# Designing a helical minibinder against a GLPGLI family protein

A tyrosine on a β-strand, offering both an aromatic face and a hydrogen-bonding hydroxyl, marks the site studied here on a GLPGLI family protein from Flavobacterium. All structures and binding outcomes below are computed predictions, not measurements.

Target sequence: MYFIISILFSIFNLNSQSEEKTYFGRSHNYSAIYSYSVAEIHISSDSTMTRYDYRLPNKREWKNYKNYEAKKEVEIISKKGKYYSLINPVNHLENEMHCVKITDSRLTYYYKAPDGSFIKGFTFKRK

Starting binder sequence: MTEEEIKEAIMEALREIMNVILAGMRELKKQPATTKEEKKEKGKRFQIYDEAMRAVSRLYQEVAQ

Here is the predicted structure of the unmutated complex.
């Protein structure tokens, strides 16, 4: 029973990956315990944005980041001009602080300032 | 205080924290960085601000639920 379920999950994940765009970024957190991190952002065809954040003990582990437990966040994206709003999938509230710009090669966070301007945040590169 | 009044006060405090972080990011972006060491330090500080902004945004969304 478990083997069949595992195979079904594997097949589902492969199909989902073929329809998804993945963006990747690495950073140094300067935390004593979690000095390095990797984030993967998956954009699916159903307008779901899934972010995996991995915290790593050292630099050598950047290529091995998938061996570590991920913190997962899911948001719904909705295009508004050249930006996408981020929507909480549970309460359907729009994120007032962030939006993203998504191109084929890059995904960039933008912070919404009180004066209506956008401040460019971290940029993730197509994987 | 009602639950909604507490919620709104926390959300307002989080917005104020966001504004402080954004002001710091704006000042950092003005900072010239020409050497490799200067660019690395600017990138480090930017990462700290970005991580802080993501944390504030997450808390704001959790409170707003």
């Amino acid at each position: 029973m478990y083997f069949i379920i595992s195979i079904l999950f594997s097949i589902f994940n492969l199909n989902s990956q073929s329809e998804e765009k993945t963006y990747f970024g690495r950073s140094h957190n300067y935390s004593a315990i979690y000095s390095y991190s990797v984030a993967e952002i998956h954009i699916s065809s159903d307008s779901t944005m899934t972010r995996y954040d991995y915290r790593l003990p050292n630099k050598r582990e950047w290529k091995n980041y998938k061996n570590y437990e991920a913190k997962k966040e899911v948001e719904i994206i909705s295009k508004k001009g050249k930006y996408y709003s981020l929507i909480n999938p549970v309460n359907h509230l729009e994120n007032e602080m962030h939006c993203v710009k998504i191109t084929d090669s890059r995904l960039t966070y933008y912070y919404k300032a009180p004066d209506g301007s956008f401040i460019k945040g971290f940029t993730f590169k197509r994987k | 205080m009602t639950e909604e009044e507490i919620k709104e006060a926390i959300m307002e405090a989080l917005r104020e924290i966001m504004n402080v972080i954004l002001a710091g990011m704006r000042e950092l972006k003005k900072q010239p960085a020409t050497t490799k060491e200067e660019k690395k330090e600017k990138g480090k500080r930017f990462q700290i601000y970005d991580e802080a902004m993501r944390a504030v945004s997450r808390l704001y969304q959790e409170v707003a639920q």

The tyrosine is target Tyr111, and the 65-residue binder lays two helices against it. Helix 1 also meets target Met97 and the stretch from Ala113 to Lys120. Helix 2 runs from target Tyr30, past a cluster of charged side chains, to the loop around target Asn95.

Each trial applies script-chosen binder mutations to the current lead, the best design so far. Mutations are carried forward only when predicted binding improves.

## The charged cluster and the helix 1 face

Trial 1 combines Gln47Met and Arg54Asp. Gln47 rests against target Ser27, while Arg54 forms a salt bridge with target Asp53 beside the like-charged Arg51. The variant looks, in prediction, like neither a better nor a worse binder than the starting design. Met47 reaches target Tyr30 and Phe122, Asp54 has no lasting partner, and binder Glu51 gains hydrogen bonds to the target backbone. Gains and losses may cancel.

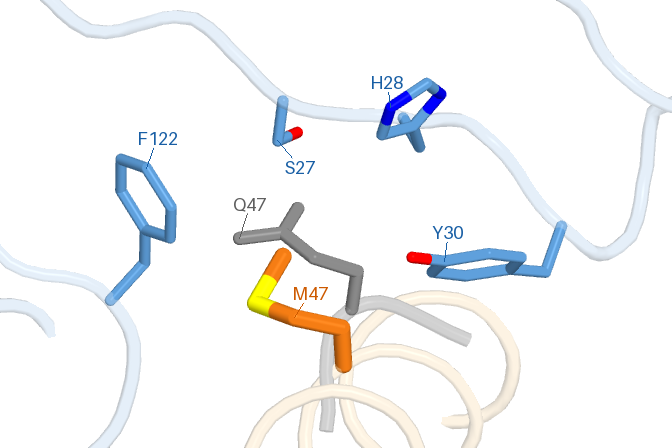
Gln47Met near target Ser27, Tyr30 and Phe122, with the old side chain gray, the new one orange and target residues blue. The close-ups each come from a single predicted structure, whose polar contacts are dashed; the text counts only contacts that most of the models share.

Trial 2 makes Arg58Glu and Tyr60Val. Arg58 pairs with target Glu73 close to Lys71, and Tyr60 lies against target Glu96 and Met97. With these mutations introduced, predicted affinity holds steady. Glu58 pairs with Lys71 instead, and Val60 loses contact. This mixed-charge patch seems able to accommodate either sign.

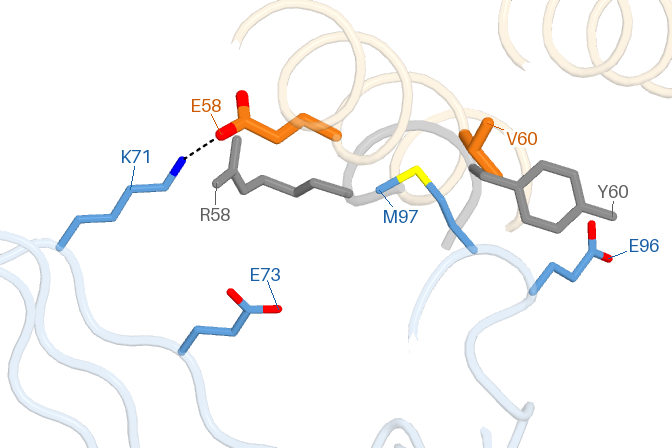
Arg58Glu and Tyr60Val with target Lys71, Glu73, Glu96 and Met97.

Trial 3 brings Leu14Arg, Leu22Asp and Arg54Lys. Leu14 grazes target Met97, Leu22 sits among target Tyr111, Ala113 and Ile119, and Arg54 pairs with target Asp53. For this set, the model expects binding to fall sharply. The binder can no longer be placed reliably. A carboxylate in the nonpolar surroundings of position 22 is a plausible cause, though it is not tested alone.

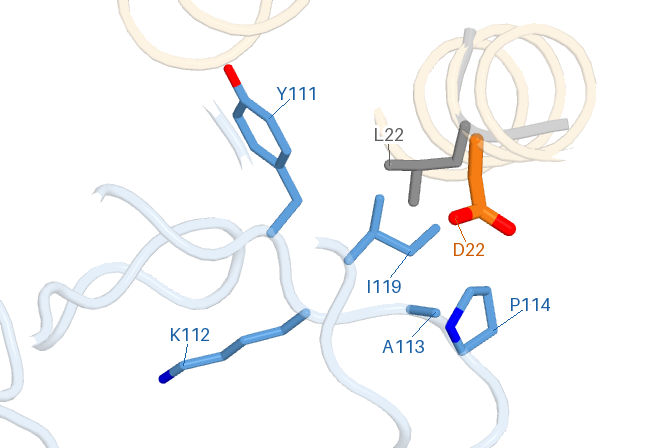
Leu22Asp, laid onto the earlier design's pose, with target Tyr111, Ala113 and Ile119.

Trial 4 pairs Arg15Val with Lys29Ile. Arg15 brushes target Glu96 and Met97, and Lys29 hydrogen-bonds to the backbone of target Lys120. The variant looks like a worse binder than the current lead in the model. Its placement is uncertain, so contacts cannot explain the loss. Both new residues are β-branched, which may weaken helix 1.

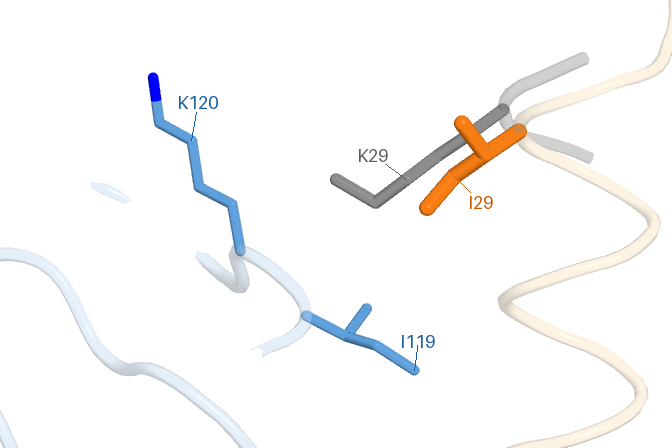
Lys29Ile beside target Ile119 and Lys120.

Trial 5 tests Lys29Trp and Phe46His, replacing the lysine bonded to target Lys120 and a ring lying over target Gly121. With both introduced, computed affinity stays about level. Trp29 and His46 each hydrogen-bond to the Lys120 backbone, and His46 still covers Gly121, so the old roles appear preserved.

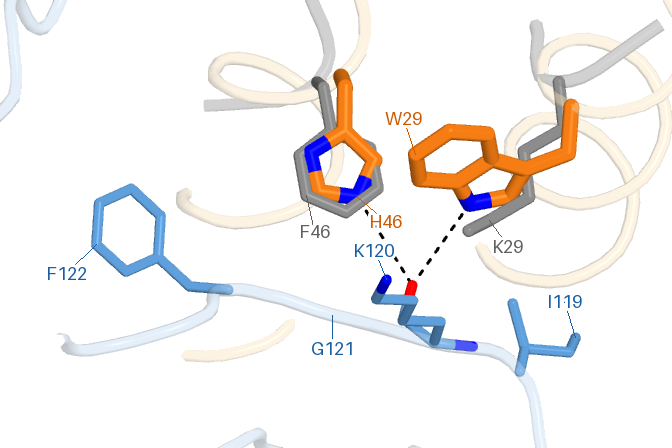
Phe46His and Lys29Trp along target Ile119, Lys120, Gly121 and Phe122.

Trial 6 makes Asn19Val and Tyr60Ile. Asn19 touches target Pro114, while Tyr60 hydrogen-bonds to target Glu96 and leans on Met97. For this pair, the model expects binding to hold. Val19 and Ile60 only skim Pro114 and Met97, respectively, suggesting that the original contacts contribute little.

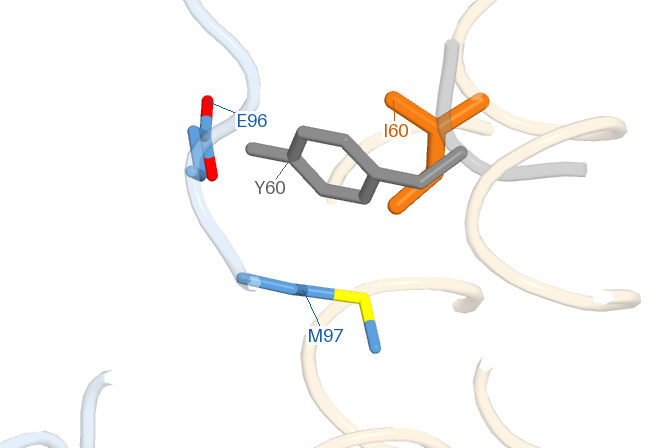
Tyr60Ile beside target Glu96 and Met97.

Trial 7 joins Met18Leu and Arg58Tyr. Met18 contacts target Met97, and Arg58 forms its salt bridge with target Glu73. The modelled variant looks no stronger or weaker a binder than the current lead. Leu18 keeps the Met97 contact, and Tyr58 rests against Glu73. That salt bridge again appears dispensable.

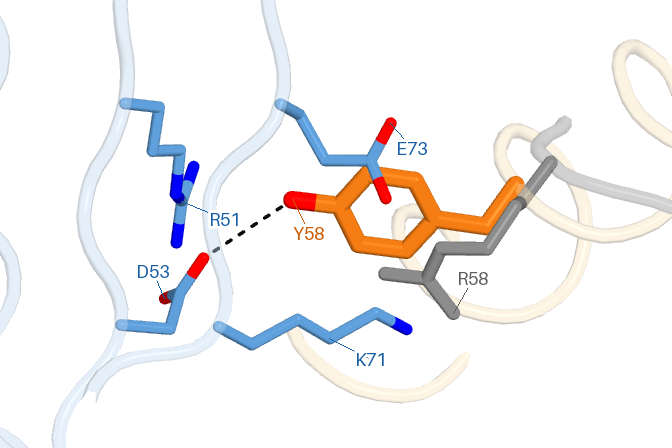
Arg58Tyr with target Arg51, Asp53, Lys71 and Glu73.

## The strands around Tyr111 and their flanks

Trial 8 introduces Lys44Arg, Asp50Glu and Gln65Ser. Lys44 lies against target Tyr30, Asp50 hydrogen-bonds to target Tyr111, and Gln65 grazes target Asn88 and Asn91. With these in place, predicted affinity rises greatly, and the variant becomes the current lead.

Glu50 keeps the Tyr111 bond, adds one to the backbone of target Phe122, and lies along Tyr111, Gly121 and Phe122. Its extra methylene probably supplies the reach that aspartate lacks. Arg44 shifts to target His28 and Asn29, and Ser65 settles against Asn91, so credit cannot go to one mutation. All three are carried forward.

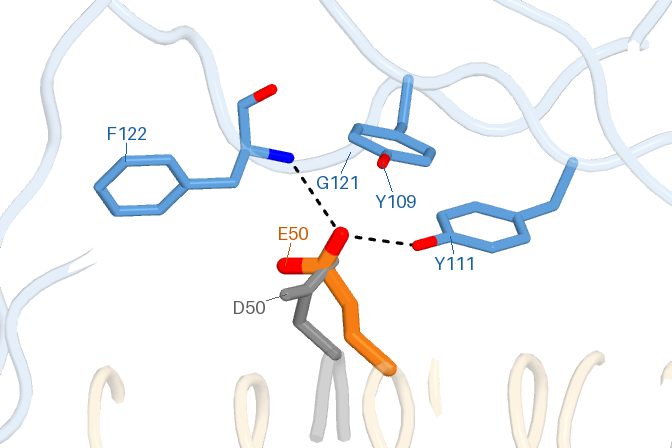
Asp50Glu with target Tyr109, Tyr111, Gly121 and Phe122.

Trial 9 makes Glu50Ile and Arg58Ala. Glu50 links target Tyr111 to the Phe122 backbone, and Arg58 pairs with target Glu73. For these mutations, the model expects binding to fall. Ile50 still touches target Tyr111 and Gly121, but its side chain cannot hydrogen-bond, and Ala58 has no partner. Because position 58 tolerates earlier substitutions, losing the glutamate is the likelier cause.

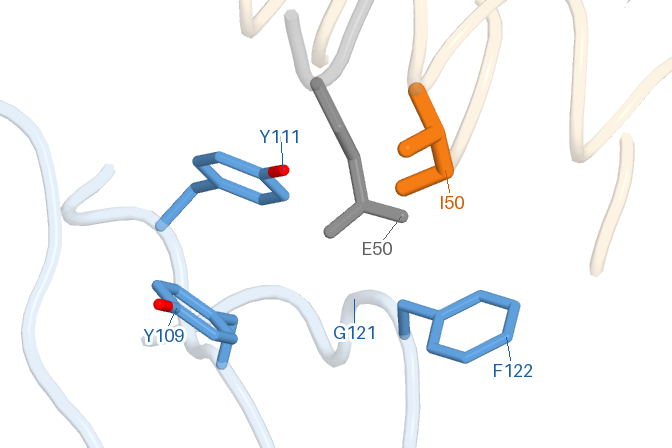
Glu50Ile with target Tyr109, Tyr111, Gly121 and Phe122.

Trial 10 combines Arg26Met, Glu62Tyr and Ala64Leu. Arg26 pairs with target Asp115 and hydrogen-bonds to Ser117, while Glu62 and Ala64 skim target Asn91 and Leu93, respectively. The variant is predicted to be a worse binder than the current lead. Met26 meets target Ala113 and Ile119, Leu64 meets Leu93, and Tyr62 finds no partner. The added nonpolar contact may not repay the lost polar bonds, including that between binder Ser57 and target Asn95.

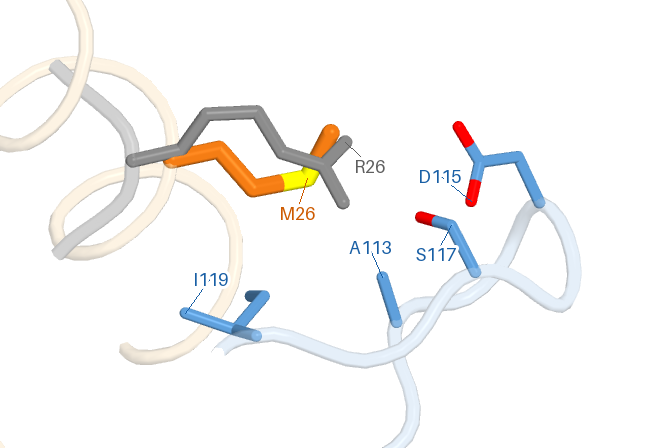
Arg26Met among target Ala113, Asp115, Ser117 and Ile119.

Trial 11 pairs Arg54Asp with Glu62Ser. Arg54 now bridges target Asp53 and Glu73, whereas Glu62 hardly reaches target Asn91. With this pair introduced, modelled affinity falls. Neither new residue keeps a contact, and binder Lys40 and Arg44 leave target His28. Aspartate probably suits these acidic neighbors poorly. Its tolerance in trial 1 may reflect compensation by Met47, or the absence of a bridge from Arg54 to Glu73 in the starting design.

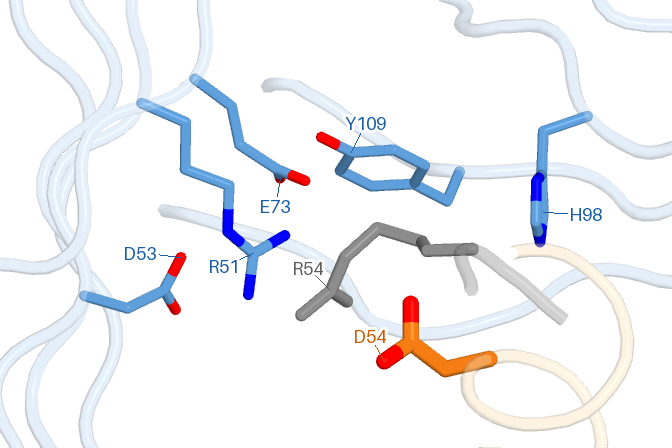
Arg54Asp facing target Arg51, Asp53 and Glu73.

Trial 12 tests Glu12Asp, Gln61Gly and Ser65Gln. Glu12 has no stable contact, Gln61 hydrogen-bonds to target Asn91 and the Leu93 backbone, and Ser65 touches Asn91. For this set, binding is expected to weaken. Asp12 stays unengaged and Gln65 still meets Asn91. Gly61 keeps its backbone bond to Asn91 but loses the Leu93 bond. That loss, along with glycine's tendency to loosen helices, may contribute.

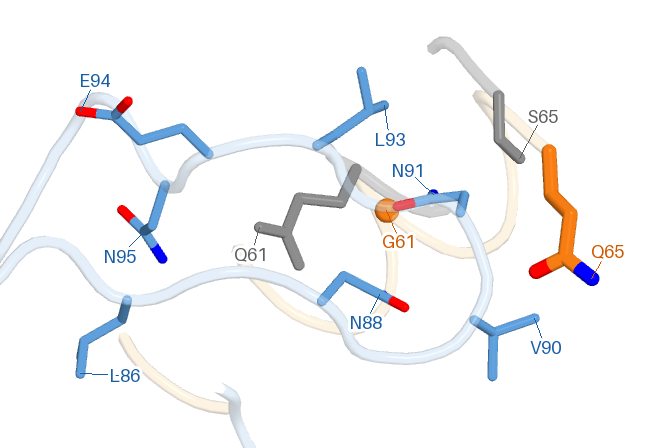
Gln61Gly and Ser65Gln by target Asn88, Asn91, Leu93 and Asn95.

Trial 13 brings Leu22His, Gln47Thr and Ser57His. Leu22 rests on target Ile119, Gln47 brushes target Ser27, His28 and Phe122, and Ser57 hydrogen-bonds to target Asn95. The variant looks like a weaker binder than the current lead in prediction. His22 bonds to the target backbone from Tyr111 to Ala113, His57 retains Asn95, and Thr47 remains marginal. Binder Arg26 loses its bond to target Ser117. Burying a polar ring at position 22 may cost more than its new bonds return.

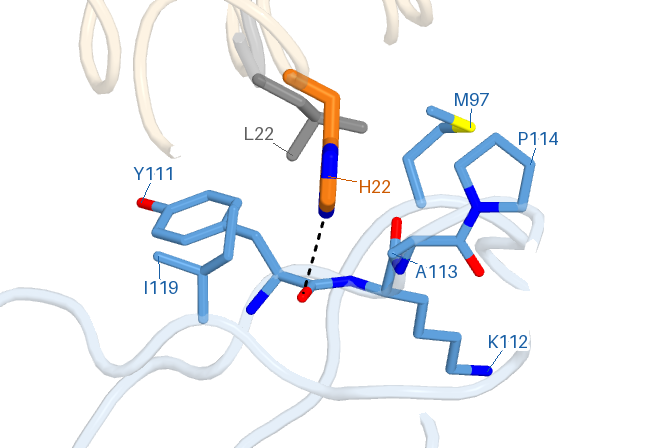
Leu22His with target Tyr111, Lys112, Ala113 and Ile119.

Trial 14 makes Asn19Val, Lys40Arg and Glu50Met. Asn19 grazes target Pro114, Lys40 touches target His28, and Glu50 hydrogen-bonds to target Tyr111 and Phe122. With these introduced, computed affinity drops steeply. Val19 moves against Pro114 and Arg40 disengages. Met50 covers the same residues as glutamate but lacks its hydrogen bonds. Together with trial 9, this suggests that filling the space is insufficient, although neither trial isolates position 50.

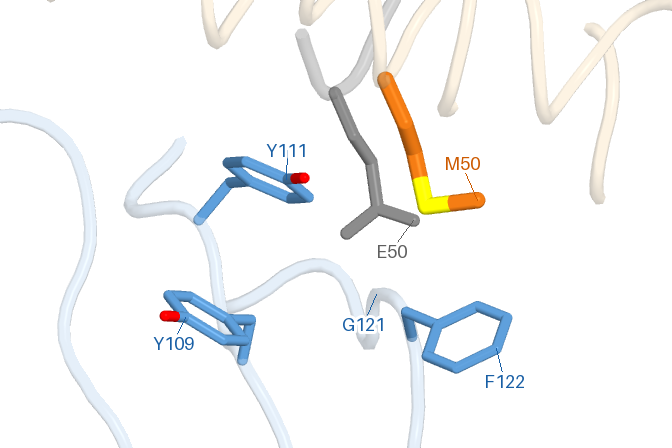
Glu50Met with target Tyr109, Tyr111, Gly121 and Phe122.

## The polar rim and the Ala113 patch

Trial 15 combines Arg15Lys, Arg26Ile and Lys29Thr. Arg15 has no lasting partner, Arg26 engages target Asp115 and Ser117, and Lys29 meets target Ile119 and the Lys120 backbone. For this combination, the model expects little change in binding. Lys15 gains a salt bridge to target Glu96, Ile26 rests on Ile119, and Thr29 only skims it. The polar bonds of Arg26 thus seem replaceable, perhaps because the new bridge compensates.

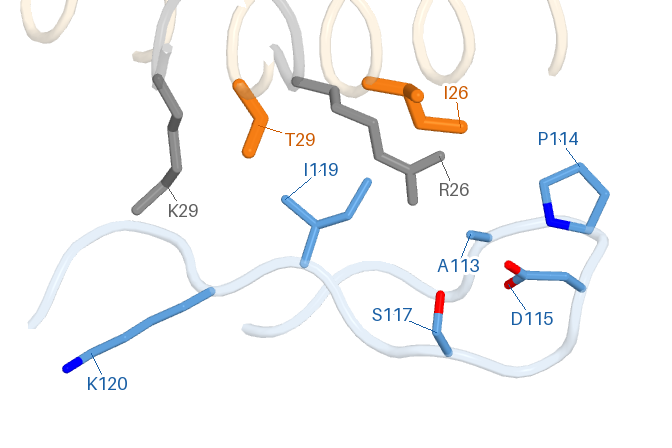
Arg26Ile and Lys29Thr with target Asp115, Ser117, Ile119 and Lys120.

Trial 16 tests Arg44Lys, Gln47Glu and Ser65Gln. Arg44 lies against target His28 and Asn29, Gln47 lightly touches target Ser27, His28 and Phe122, and Ser65 meets target Asn91. The modelled variant looks like a worse binder than the current lead. Lys44 adds target Tyr30 and the other contacts change little, leaving the decline unexplained. Since two mutations from trial 8 are reversed here, Glu50 may not account for that whole gain.

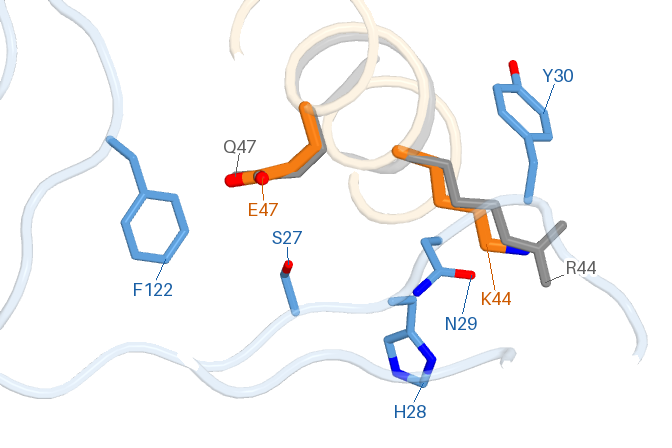
Arg44Lys and Gln47Glu near target Ser27, His28, Asn29, Tyr30 and Phe122.

Trial 17 introduces Lys40Ile, Ser57Glu and Glu62Val. Lys40 contacts target His28, Ser57 bonds to target Asn95, and Glu62 brushes target Asn91. With these in place, predicted affinity is about unchanged. Glu57 bonds to both Asn95 and target His98, possibly offsetting the lost hydrogen bonds of binder Gln61. Ile40 and Val62 make no persistent contact.

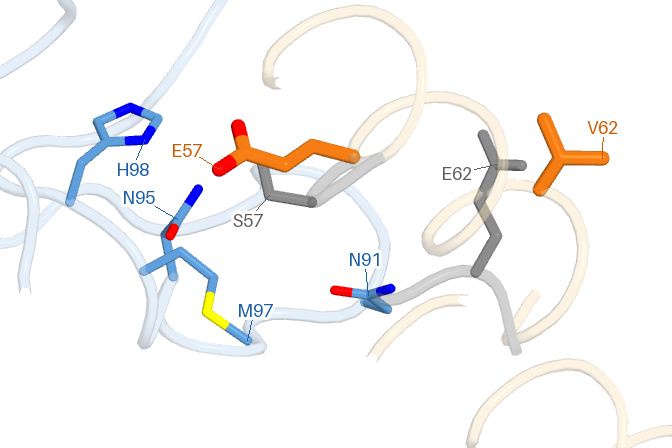
Ser57Glu and Glu62Val with target Asn91, Asn95, Met97 and His98.

Trial 18 makes Leu22Trp, Ile48Met and Arg54Val. Leu22 touches target Ile119, Ile48 rests on target Tyr30, and Arg54 bridges target Asp53 and Glu73. For this set, the model expects a large fall in binding. Trp22 lies against target Ala113 and Ile119, while Met48 and Val54 lose contact. The missing salt bridges and the bulk of the indole could both contribute.

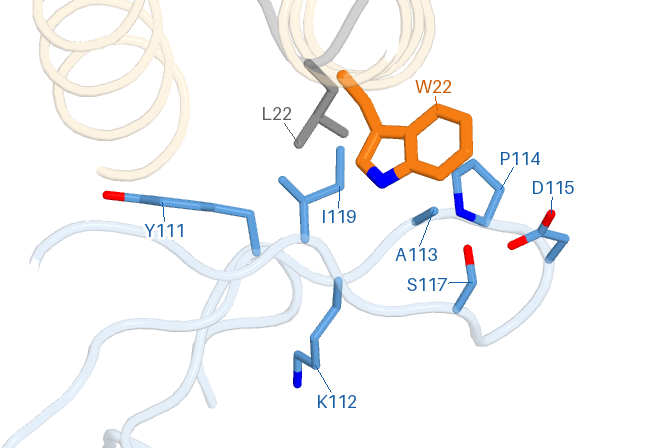
Leu22Trp with target Tyr111, Ala113, Ser117 and Ile119.

Trial 19 pairs Leu22Ile with Phe46Met. Leu22 rests on target Ile119, and Phe46 covers target Gly121. The variant looks, in prediction, like a better binder than the current lead, and both mutations are kept. Ile22 sits against target Tyr111 and Ala113, Met46 only grazes the strand around Gly121, and binder Glu51 gains a salt bridge to target Arg55. The reshaped side chains may let the helices seat better, but their effects cannot be separated.

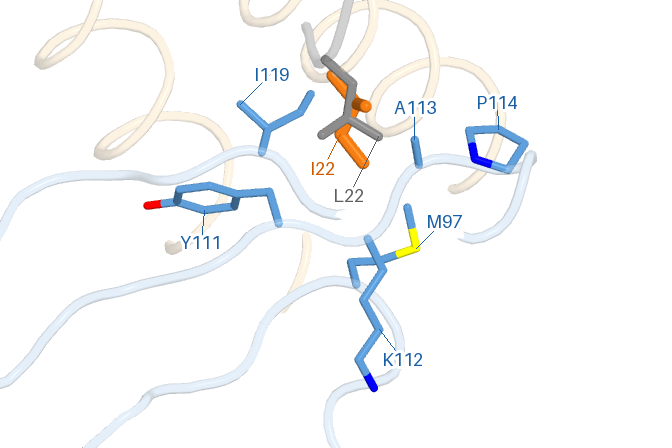
Leu22Ile with target Met97, Tyr111, Ala113 and Ile119.

## The whole interface

The best design overall comes from trial 19 and carries Leu22Ile, Lys44Arg, Phe46Met, Asp50Glu and Gln65Ser. It is predicted to bind far better than the starting design, and its interface is modelled with confidence.

Final binder sequence: MTEEEIKEAIMEALREIMNVIIAGMRELKKQPATTKEEKKEKGRRMQIYEEAMRAVSRLYQEVAS

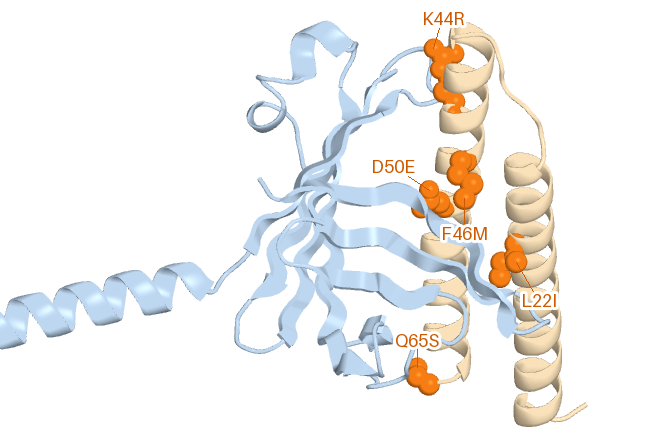
The final complex, with the target pale blue, the binder pale orange and side chains that differ from the start as orange spheres.

The predictions favor a nonpolar core, with binder Met18, Ile22, Met25 and Met53 covering target Met97, Tyr111, Ala113 and Ile119. Position 22 does best with a medium-sized aliphatic side chain. Beside this core, they favor glutamate at binder position 50, long enough to hydrogen-bond to both target Tyr111 and the Phe122 backbone, and arginine at position 54, facing target Asp53 and Glu73.

Toward the ends of helix 2, the favored design places Arg44 against target His28 and Tyr30, and the polar Gln61 and Ser65 against the loop around target Asn91. Binder positions 58 and 60 appear permissive.

Variants fare worse in prediction when they carry aspartate, histidine or tryptophan at position 22, a nonpolar residue at 50 or glycine at 61, or when they remove Arg54 once it bridges both acids. Because every trial changes several residues, these preferences remain inferences.